Student: A tyrosine stands out on one helix of this site, amid lysines, methionines and phenylalanines. The target is a bacterial polymerase beta nucleotidyltransferase domain-containing protein: MDMECLKKEILKRLDPLEPEAIIIFGSHAWGNPGNDSDLDIYVVTNDDFIPQNYKEKKEITLKVSRAIRDLQRHIPIDIMTHTKKMHQKFVEMNTLFSQSIMQKGIRLK

The starting design is an 84-residue minibinder: MKRKFKVTIESHGGISEIAPFPDNVEALELKTNFDELTDEQRAEPLILLEEHFYLVAKEGFKNAEGVVRNDKGKVVMEISVEEV

Here is the predicted structure of the unmutated complex.
């Protein structure tokens, strides 16, 4: 499956969740992907709260990962998720990591 | 086969440590005083933890360390991740 087809399949599955953003990051965006490199995607959900603990944070990630689980059976995809409020804080923190995602990431949405 | 990570979180003089977990992180239990943090302060530990795991797991860093600061800029929490 080529990258343009993969992008379309990801968008098709995630669009019903109405995400605020979908961004490819890591080696496929700014690095040198190897043959076995995972595709890293960053998804900002339309949720408007900050998780109180890691369990709640994980449940947000599971909602997203379930939507693409059939792709993950054949394609190594790693998902990082934030709610809208977490994303706002993430950008405000302005770490090298957040800068890389926001400046060098490949936006699907 | 299983990758193990040591997570250390220190807040208000307490140290929280999470047992090693499998490469696919499904359960991460943070022993911290999250109830004593504001909503904004609770976001930072979760964000830093994810970033630190990414740096160690994907970018080849030996470890990653960070701090959480309150509204006055004072360090109230220290976080580290190290693959063991």
């Amino acid at each position: 499956m080529d990258m343009e087809c993969l992008k379309k399949e990801i968008l098709k599955r995630l669009d019903p969740l109405e995400p605020e953003a979908i961004i490819i990051f890591g080696s496929h965006a700014w690095g040198n992907p190897g043959n076995d490199s995972d595709l890293d995607i960053y998804v900002v959900t339309n949720d408007d709260f900050i998780p109180q603990n890691y369990k709640e944070k994980k449940e947000i990630t599971l909602k997203v990962s379930r939507a693409i689980r059939d792709l993950q059976r054949h394609i190594p995809i790693d998902i990082m998720t934030h709610t809208k409020k977490m994303h706002q804080k993430f950008v405000e923190m302005n770490t090298l990591f957040s800068q890389s995602i926001m400046q060098k990431g490949i936006r699907l949405k | 086969m299983k990758r193990k990570f040591k997570v250390t979180i220190e807040s208000h003089g307490g140290i929280s440590e999470i047992a090693p977990f499998p490469d696919n992180v499904e359960a991460l239990e943070l022993k911290t005083n999250f109830d004593e943090l504001t909503d904004e302060q609770r976001a930072e530990p979760l964000i830093l933890l994810e970033e630190h795991f990414y740096l160690v797991a994907k970018e080849g860093f030996k470890n990653a360390e960070g701090v959480v600061r309150n509204d006055k800029g004072k360090v109230v929490m220290e976080i580290s991740v190290e693959e063991v």

How do they meet?

Tutor: That tyrosine is target Y54. The binder's helix rests L46 against it and I47 against a neighboring hydrophobic patch. The binder has its own Y54, so watch the chains. All structures and binding outcomes here are computed predictions, not measurements. Each round mutates the best design so far, the parent sequence.

Student: Is A43W+E51H an upgrade?

Tutor: No, a predicted downgrade. Binder A43 sits against target I50 and K89, while binder E51 hydrogen-bonds to target T95 and touches F97. The variant cannot be placed reliably. Tryptophan may crowd a small space, or histidine may lose the hydrogen bond.

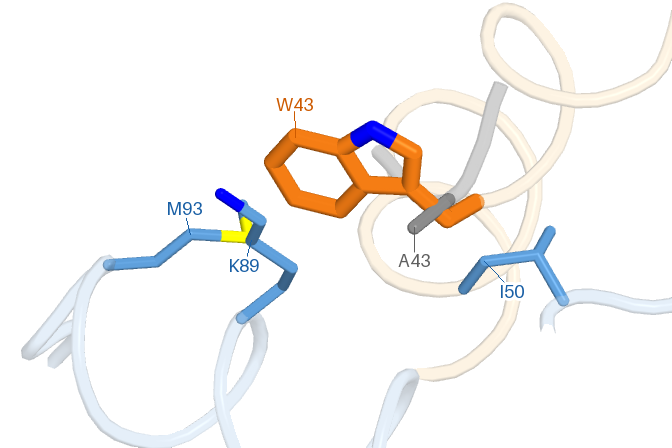
A43W beside target I50, K89 and M93, with the old side chain gray, the new one orange and target residues blue. Throughout, dashed lines are the polar contacts of just the one model drawn; some don't hold up in repeat predictions, and the text doesn't count them.

Student: Is the I47E+L48F variant a stronger binder than the parent sequence?

Tutor: No, it is predicted to be weaker. Binder I47 nestles among target H82, M86, K89, F90 and M93, and binder L48 also leans on that M93. No dependable complex emerges for the variant. Burying a carboxylate in so oily a patch is probably costly, though the larger phenylalanine could contribute.

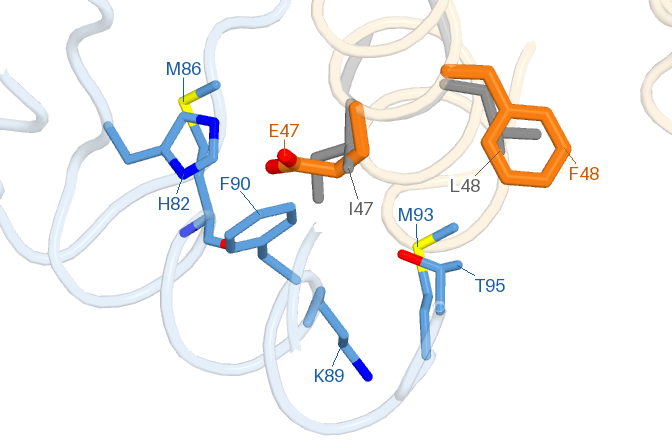
I47E+L48F with target H82, M86, K89, F90 and M93.

Student: Evaluate L28V+F34Y: better binder, worse binder, or equivalent?

Tutor: Equivalent in the predictions, so the parent sequence stays. Both are binder loop positions. Residue 28 has no lasting target contact either way, while residue 34 trades packing on target N53 for a faint brush with Q52.

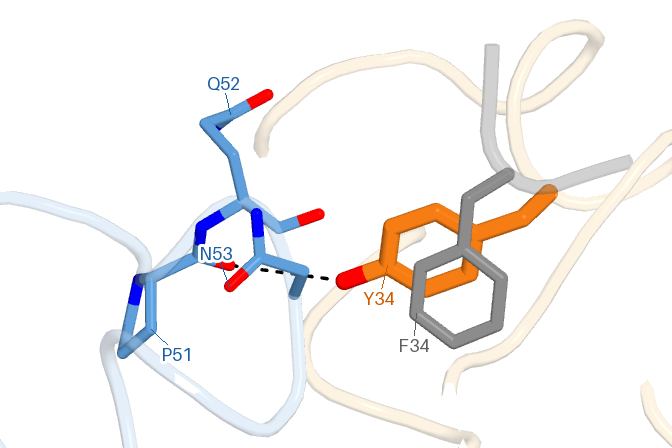
F34Y near target P51, Q52 and N53.

Student: Is E26Q+L28A an upgrade?

Tutor: No, more of a predicted sidegrade, and it is not kept. Neither loop position holds the target steadily before or after, which may be why removing a charge and trimming a leucine make little difference here.

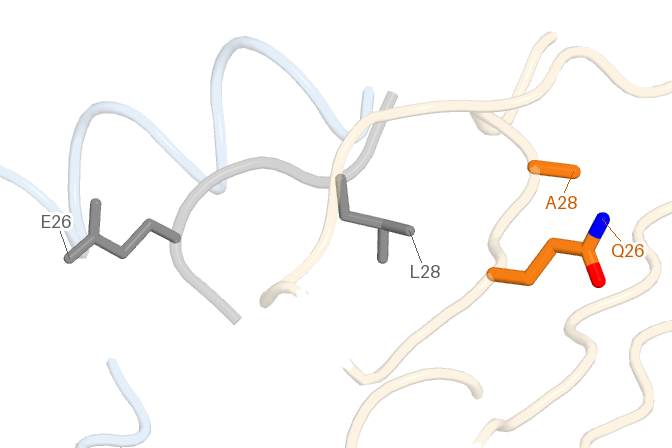
E26Q+L28A, with the old binder laid onto the new pose and no target residue close enough to draw.

Student: Does E40V+Y54T bind more strongly than the parent sequence?

Tutor: No, weaker binding is expected, and its placement is uncertain. Binder E40 touches target K89 but lies near the like-charged E92, so valine could relieve some repulsion. However, binder Y54 packs against target F25 and F97, and threonine probably cannot replace that aromatic surface. The two effects are not separated.

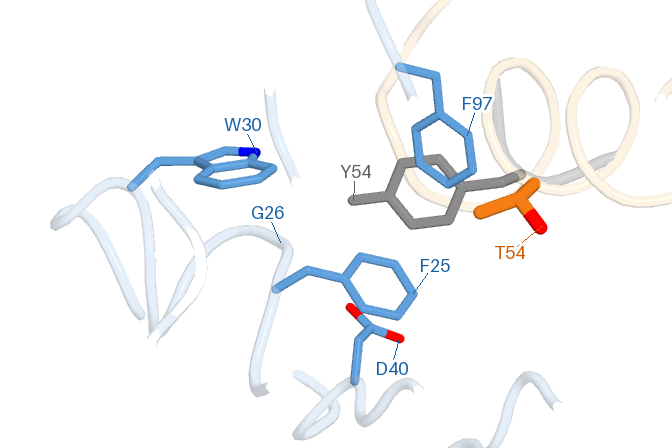
Binder Y54T with target F25, D40 and F97.

Student: How does A43V+I47N compare: better, worse, or equivalent?

Tutor: A worse binder, by prediction, with no trustworthy arrangement on the target. Asparagine, like glutamate earlier, brings a polar group to the patch around target M86, F90 and M93. Valine may also be too bulky beside target I50, so either mutation could be responsible.

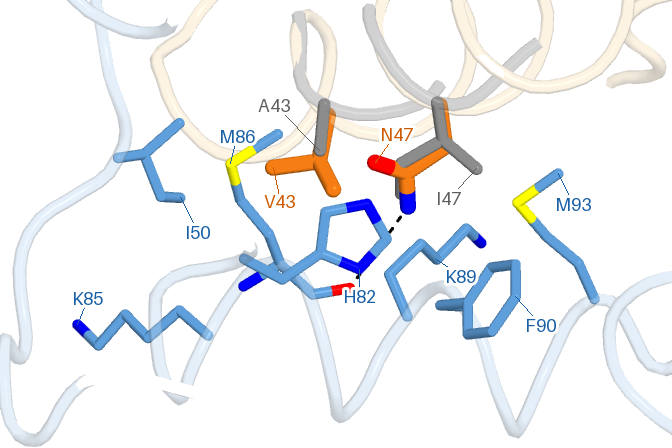
A43V+I47N with target I50, M86, K89, F90 and M93.

Student: Is P45A+F61Y an upgrade?

Tutor: Yes, a large predicted upgrade, and both mutations enter the parent sequence. Neither position keeps contact with the target before or after, so contacts do not explain it. Binder residue 45 lies within the binding helix, where replacing proline restores a backbone NH and may steady the structure. The loop mutation F61Y could matter too.

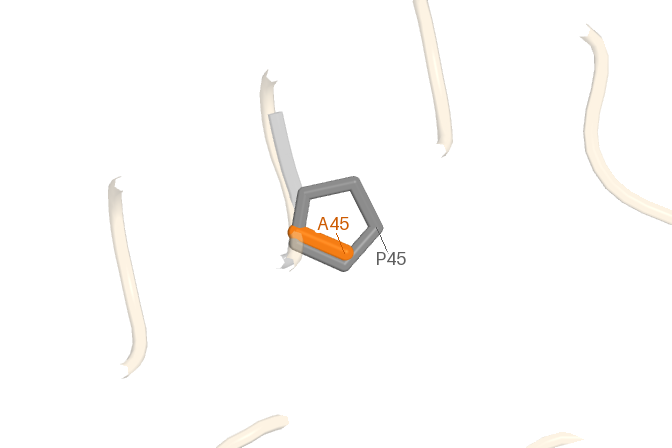
P45A, with no target residue close enough to draw.

Student: Is the L30W+E44F variant a stronger binder than this parent sequence?

Tutor: No, it is modelled as weaker. Binder loop residue 30 goes from grazing target Y54 to packing against it, and helix residue 44 adds target K89 to its contact with M93. Those gains do not account for the result, though removing an acid near a lysine might be unfavorable.

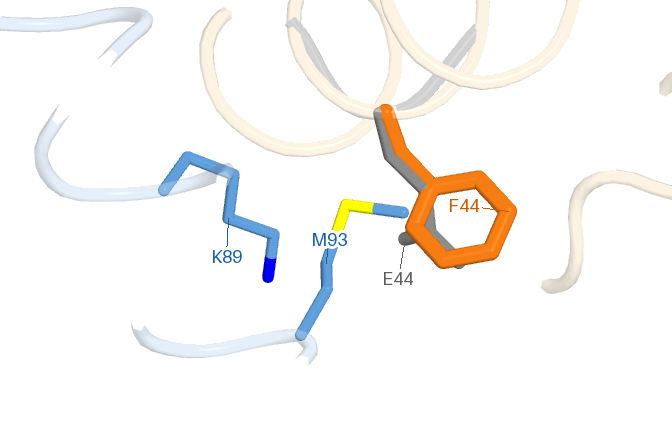
E44F beside target K89 and M93.

Student: Evaluate L46D+E50D: better, worse, or equivalent?

Tutor: Worse, the predictions say. Binder L46 covers target P51, Y54 and M86; aspartate keeps only M86 of these and forms a salt bridge with target K57. The shortened binder residue 50 loses its own bridge to that lysine. Elsewhere, binder D39 gains a hydrogen bond to target Q52, but binder F21 and R42 lose contacts with target Y54 and P51. A relocated salt bridge seems poor payment for lost hydrophobic packing.

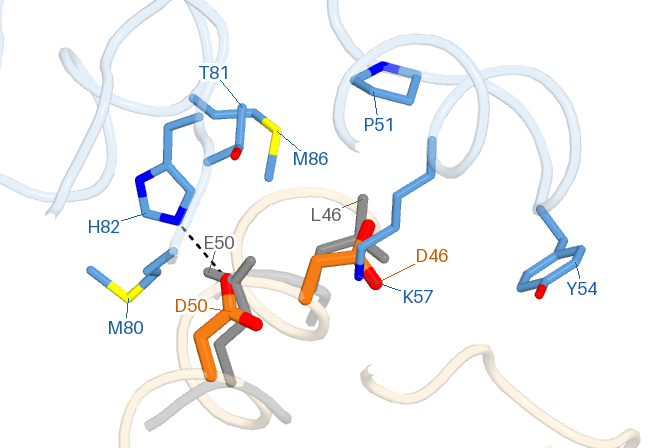
L46D+E50D with target P51, Y54, K57, H82 and M86.

Student: Is T8V+P20E an upgrade?

Tutor: Yes, a predicted upgrade, and both are carried forward. These binder strand positions have no steady target contact in either form, but the interface shifts. Binder F21 leaves target Y54 and binder L28 packs there, while binder V25 and E26 gain backbone hydrogen bonds to target Y54 and K58, respectively. Valine suits strands and proline constrains them, so either change might help the loop settle differently.

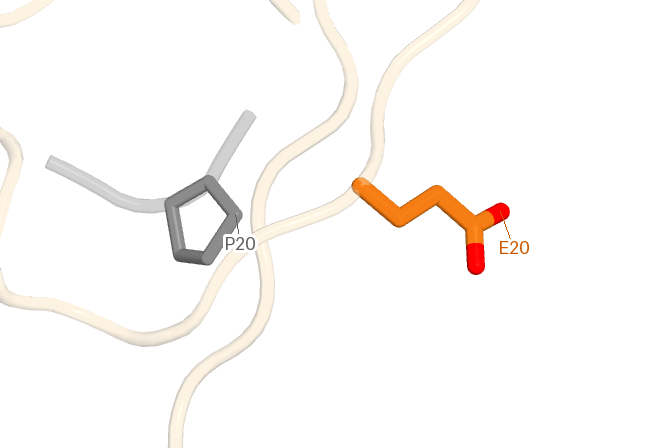
P20E, with the old binder laid onto the new pose and no target residue near enough to show.

Student: Is L46Y+L49M a stronger binder than the parent sequence?

Tutor: No, its computed binding is weaker. In the binder helix, Y46 keeps leucine's partners, reaches target K57 and hydrogen-bonds to the backbone of target P51 and N53; residue 49 still meets target Y54. But binder E26 and L28 lose their backbone hydrogen bonds to target K58. Making room for the new side chains may disturb that loop.

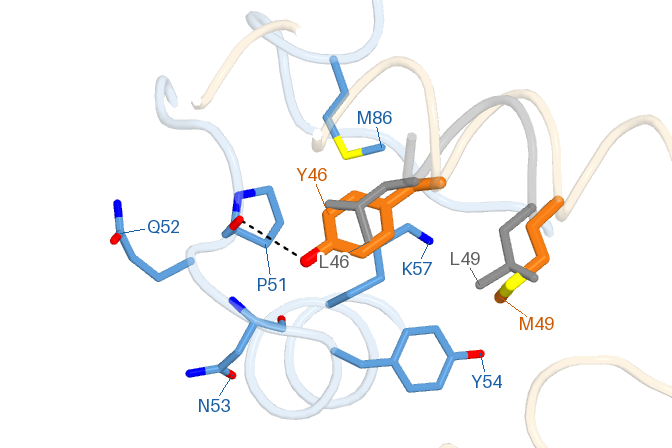
L46Y+L49M with target P51, N53, Y54, K57 and M86.

Student: And E50H+E51H: better binder, worse binder, or equivalent?

Tutor: A far worse binder, as modelled. Binder residue 50 still touches target M80 but loses its salt bridge to K57 and hydrogen bond to H82. Binder residue 51 keeps target F97 but lets go of T95. The links from binder E26 to target K58 and binder E44 to target K89 also vanish. Mostly neutral histidines apparently cannot stand in for this pair of carboxylates.

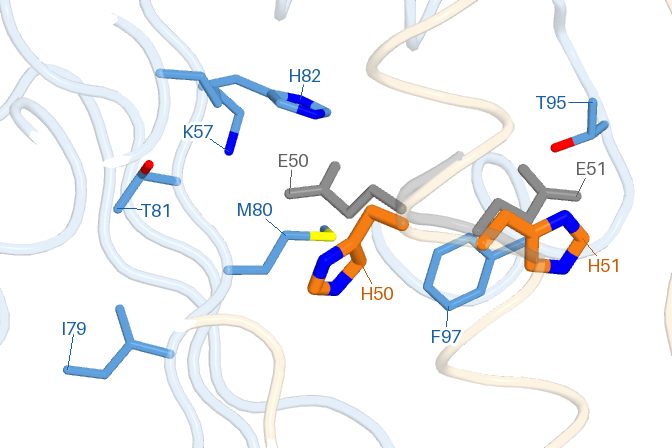
E50H+E51H with target K57, M80, H82, T95 and F97.

Student: Is L49M+Y54H an upgrade?

Tutor: No, a computed downgrade. Binder M49 only skims target Y54, where leucine packs against it. Binder H54 still meets target F25 and F97, but with a smaller, more polar ring. Either change could thin the hydrophobic contact.

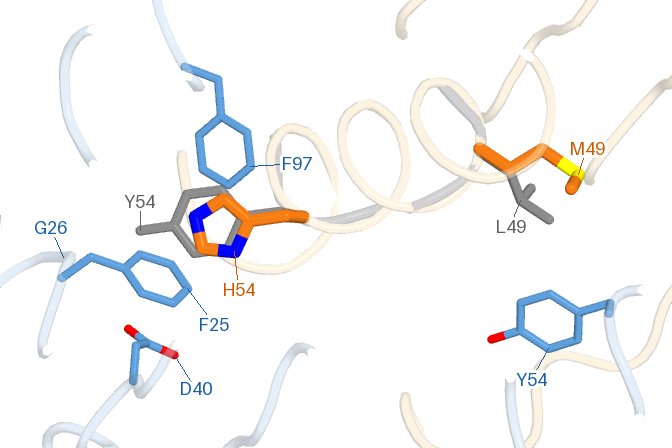
Binder L49M+Y54H with target F25, Y54 and F97.

Student: Is the H52N+V75I variant stronger than the parent sequence?

Tutor: Yes, it is predicted to be stronger, and it becomes the parent sequence. Binder residue 52 is in the helix and 75 in a loop, and neither engages the target steadily before or after. An effect on the binder's own fold is possible, but the contacts offer no explanation.

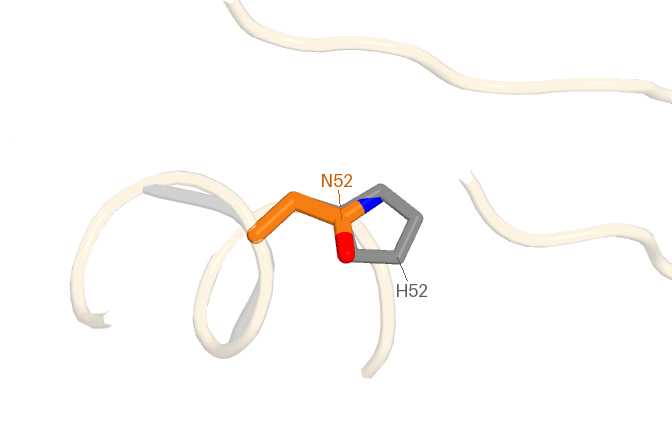
H52N, with no target residue within drawing range.

Student: Evaluate L28I+L30V: better, worse, or equivalent?

Tutor: Far worse in predicted binding. Both binder leucines now rest on target Y54, and neither replacement does. Binder V25, E26 and N33 also lose hydrogen bonds to target Y54, K58 and N53. Side chains that branch next to the backbone may reshape the loop. The earlier tolerance of L28V and L28A belongs to a design in which residue 28 is not yet engaged.

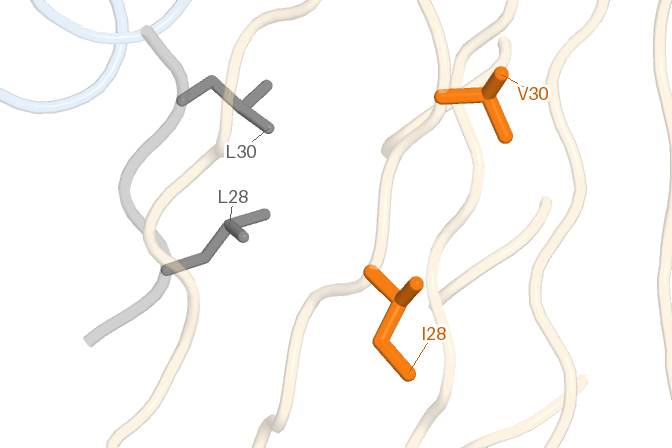
L28I+L30V, with the old binder laid onto the new pose and no target residue close enough to draw.

Student: Is V8T+E50Q an upgrade?

Tutor: No, an expected downgrade. Binder Q50 hydrogen-bonds to target K57, H82 and the T81 backbone, and binder Y54 gains contacts with target D40 and M80, but the salt bridge to K57 is gone. That suggests the charge matters. However, V8T, away from the interface, reverses half of an earlier favorable pair and may share the blame.

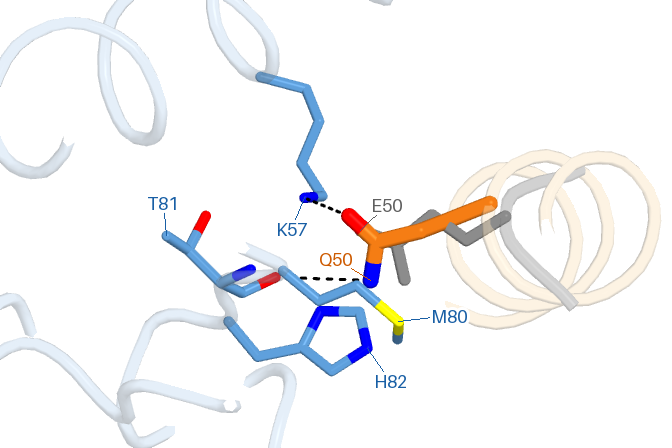
E50Q with target K57, M80, T81 and H82.

Student: Does L28Y+L49G bind more strongly than the parent sequence?

Tutor: No, it is predicted to be much weaker, with no reliable bound structure. Both binder leucines lie against target Y54, and L28 also makes a backbone hydrogen bond to target K58. Glycine removes a side chain and may loosen the helix, while tyrosine may not fit the loop's space.

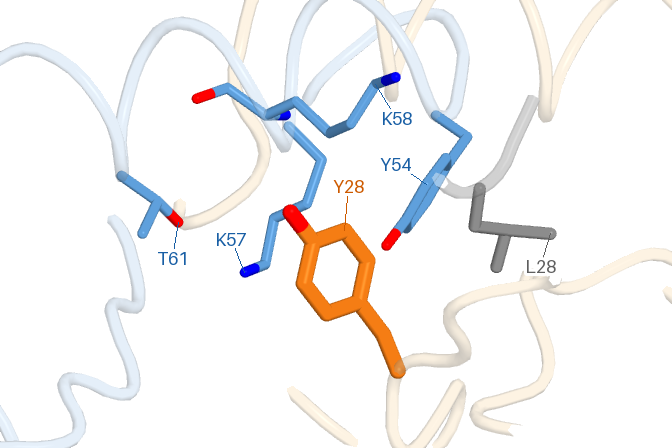
L28Y, with the variant laid onto the earlier design's pose beside target Y54, K57, K58 and T61.

Student: Evaluate E50D+G66A: better binder, worse binder, or equivalent?

Tutor: Worse, by prediction. Binder D50 retains the contacts with target K57, M80 and H82, salt bridge included, yet binder V25 loses its hydrogen bond to target Y54, and binder N33 leaves target N53. Reaching with a shorter acid may shift the binder. Alternatively, G66A, in a strand without steady target contact, may strain the fold.

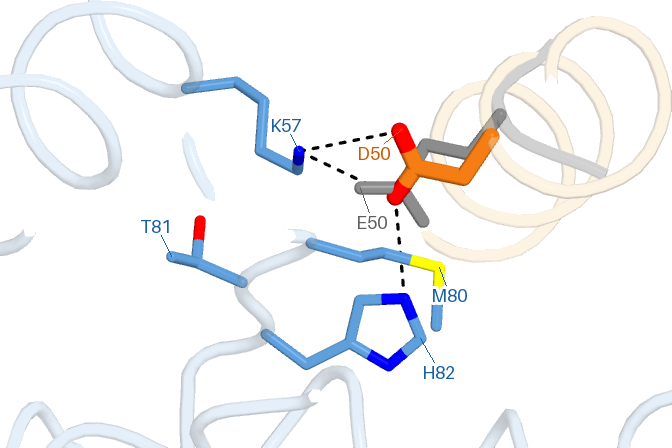
E50D with target K57, M80, T81 and H82.

Student: Which design comes out best overall?

Tutor: The one carrying T8V+P20E+P45A+H52N+F61Y+V75I, predicted to bind far better than the start: MKRKFKVVIESHGGISEIAEFPDNVEALELKTNFDELTDEQRAEALILLEENFYLVAKEGYKNAEGVVRNDKGKIVMEISVEEV

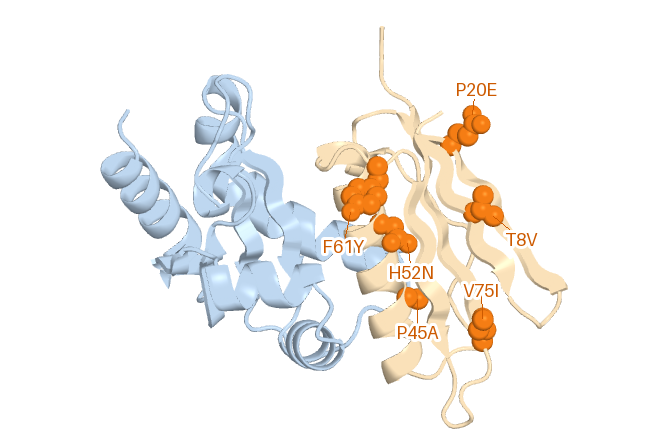
The whole final complex, with the target pale blue, the binder pale orange and side chains that differ from the start as orange spheres.

Student: So what does this target want from a binder?

Tutor: The predictions favor a helix with a hydrophobic center: small A43 beside target I50, aliphatic I47 among target M86, F90 and M93, and aromatic binder Y54 against target F25 and F97. They also favor surrounding target Y54 with binder leucines 28, 30, 46 and 49, supported by the loop's backbone hydrogen bonds.

Around that center, the favored design keeps the length and charge of binder E50 for target K57 and H82, and binder E51 for target T95. Binder K58 pairs with target D38, D40 and D78, though no round tests it.

Variants that make the center polar, enlarge its side chains or loosen the engaged loop fare poorly in the predictions, even when they add contacts. Because mutations come in pairs, each single-position preference remains an inference. Every retained mutation lies outside steady contact with the target, so the predictions favor preserving the binding face while adjusting the scaffold behind it.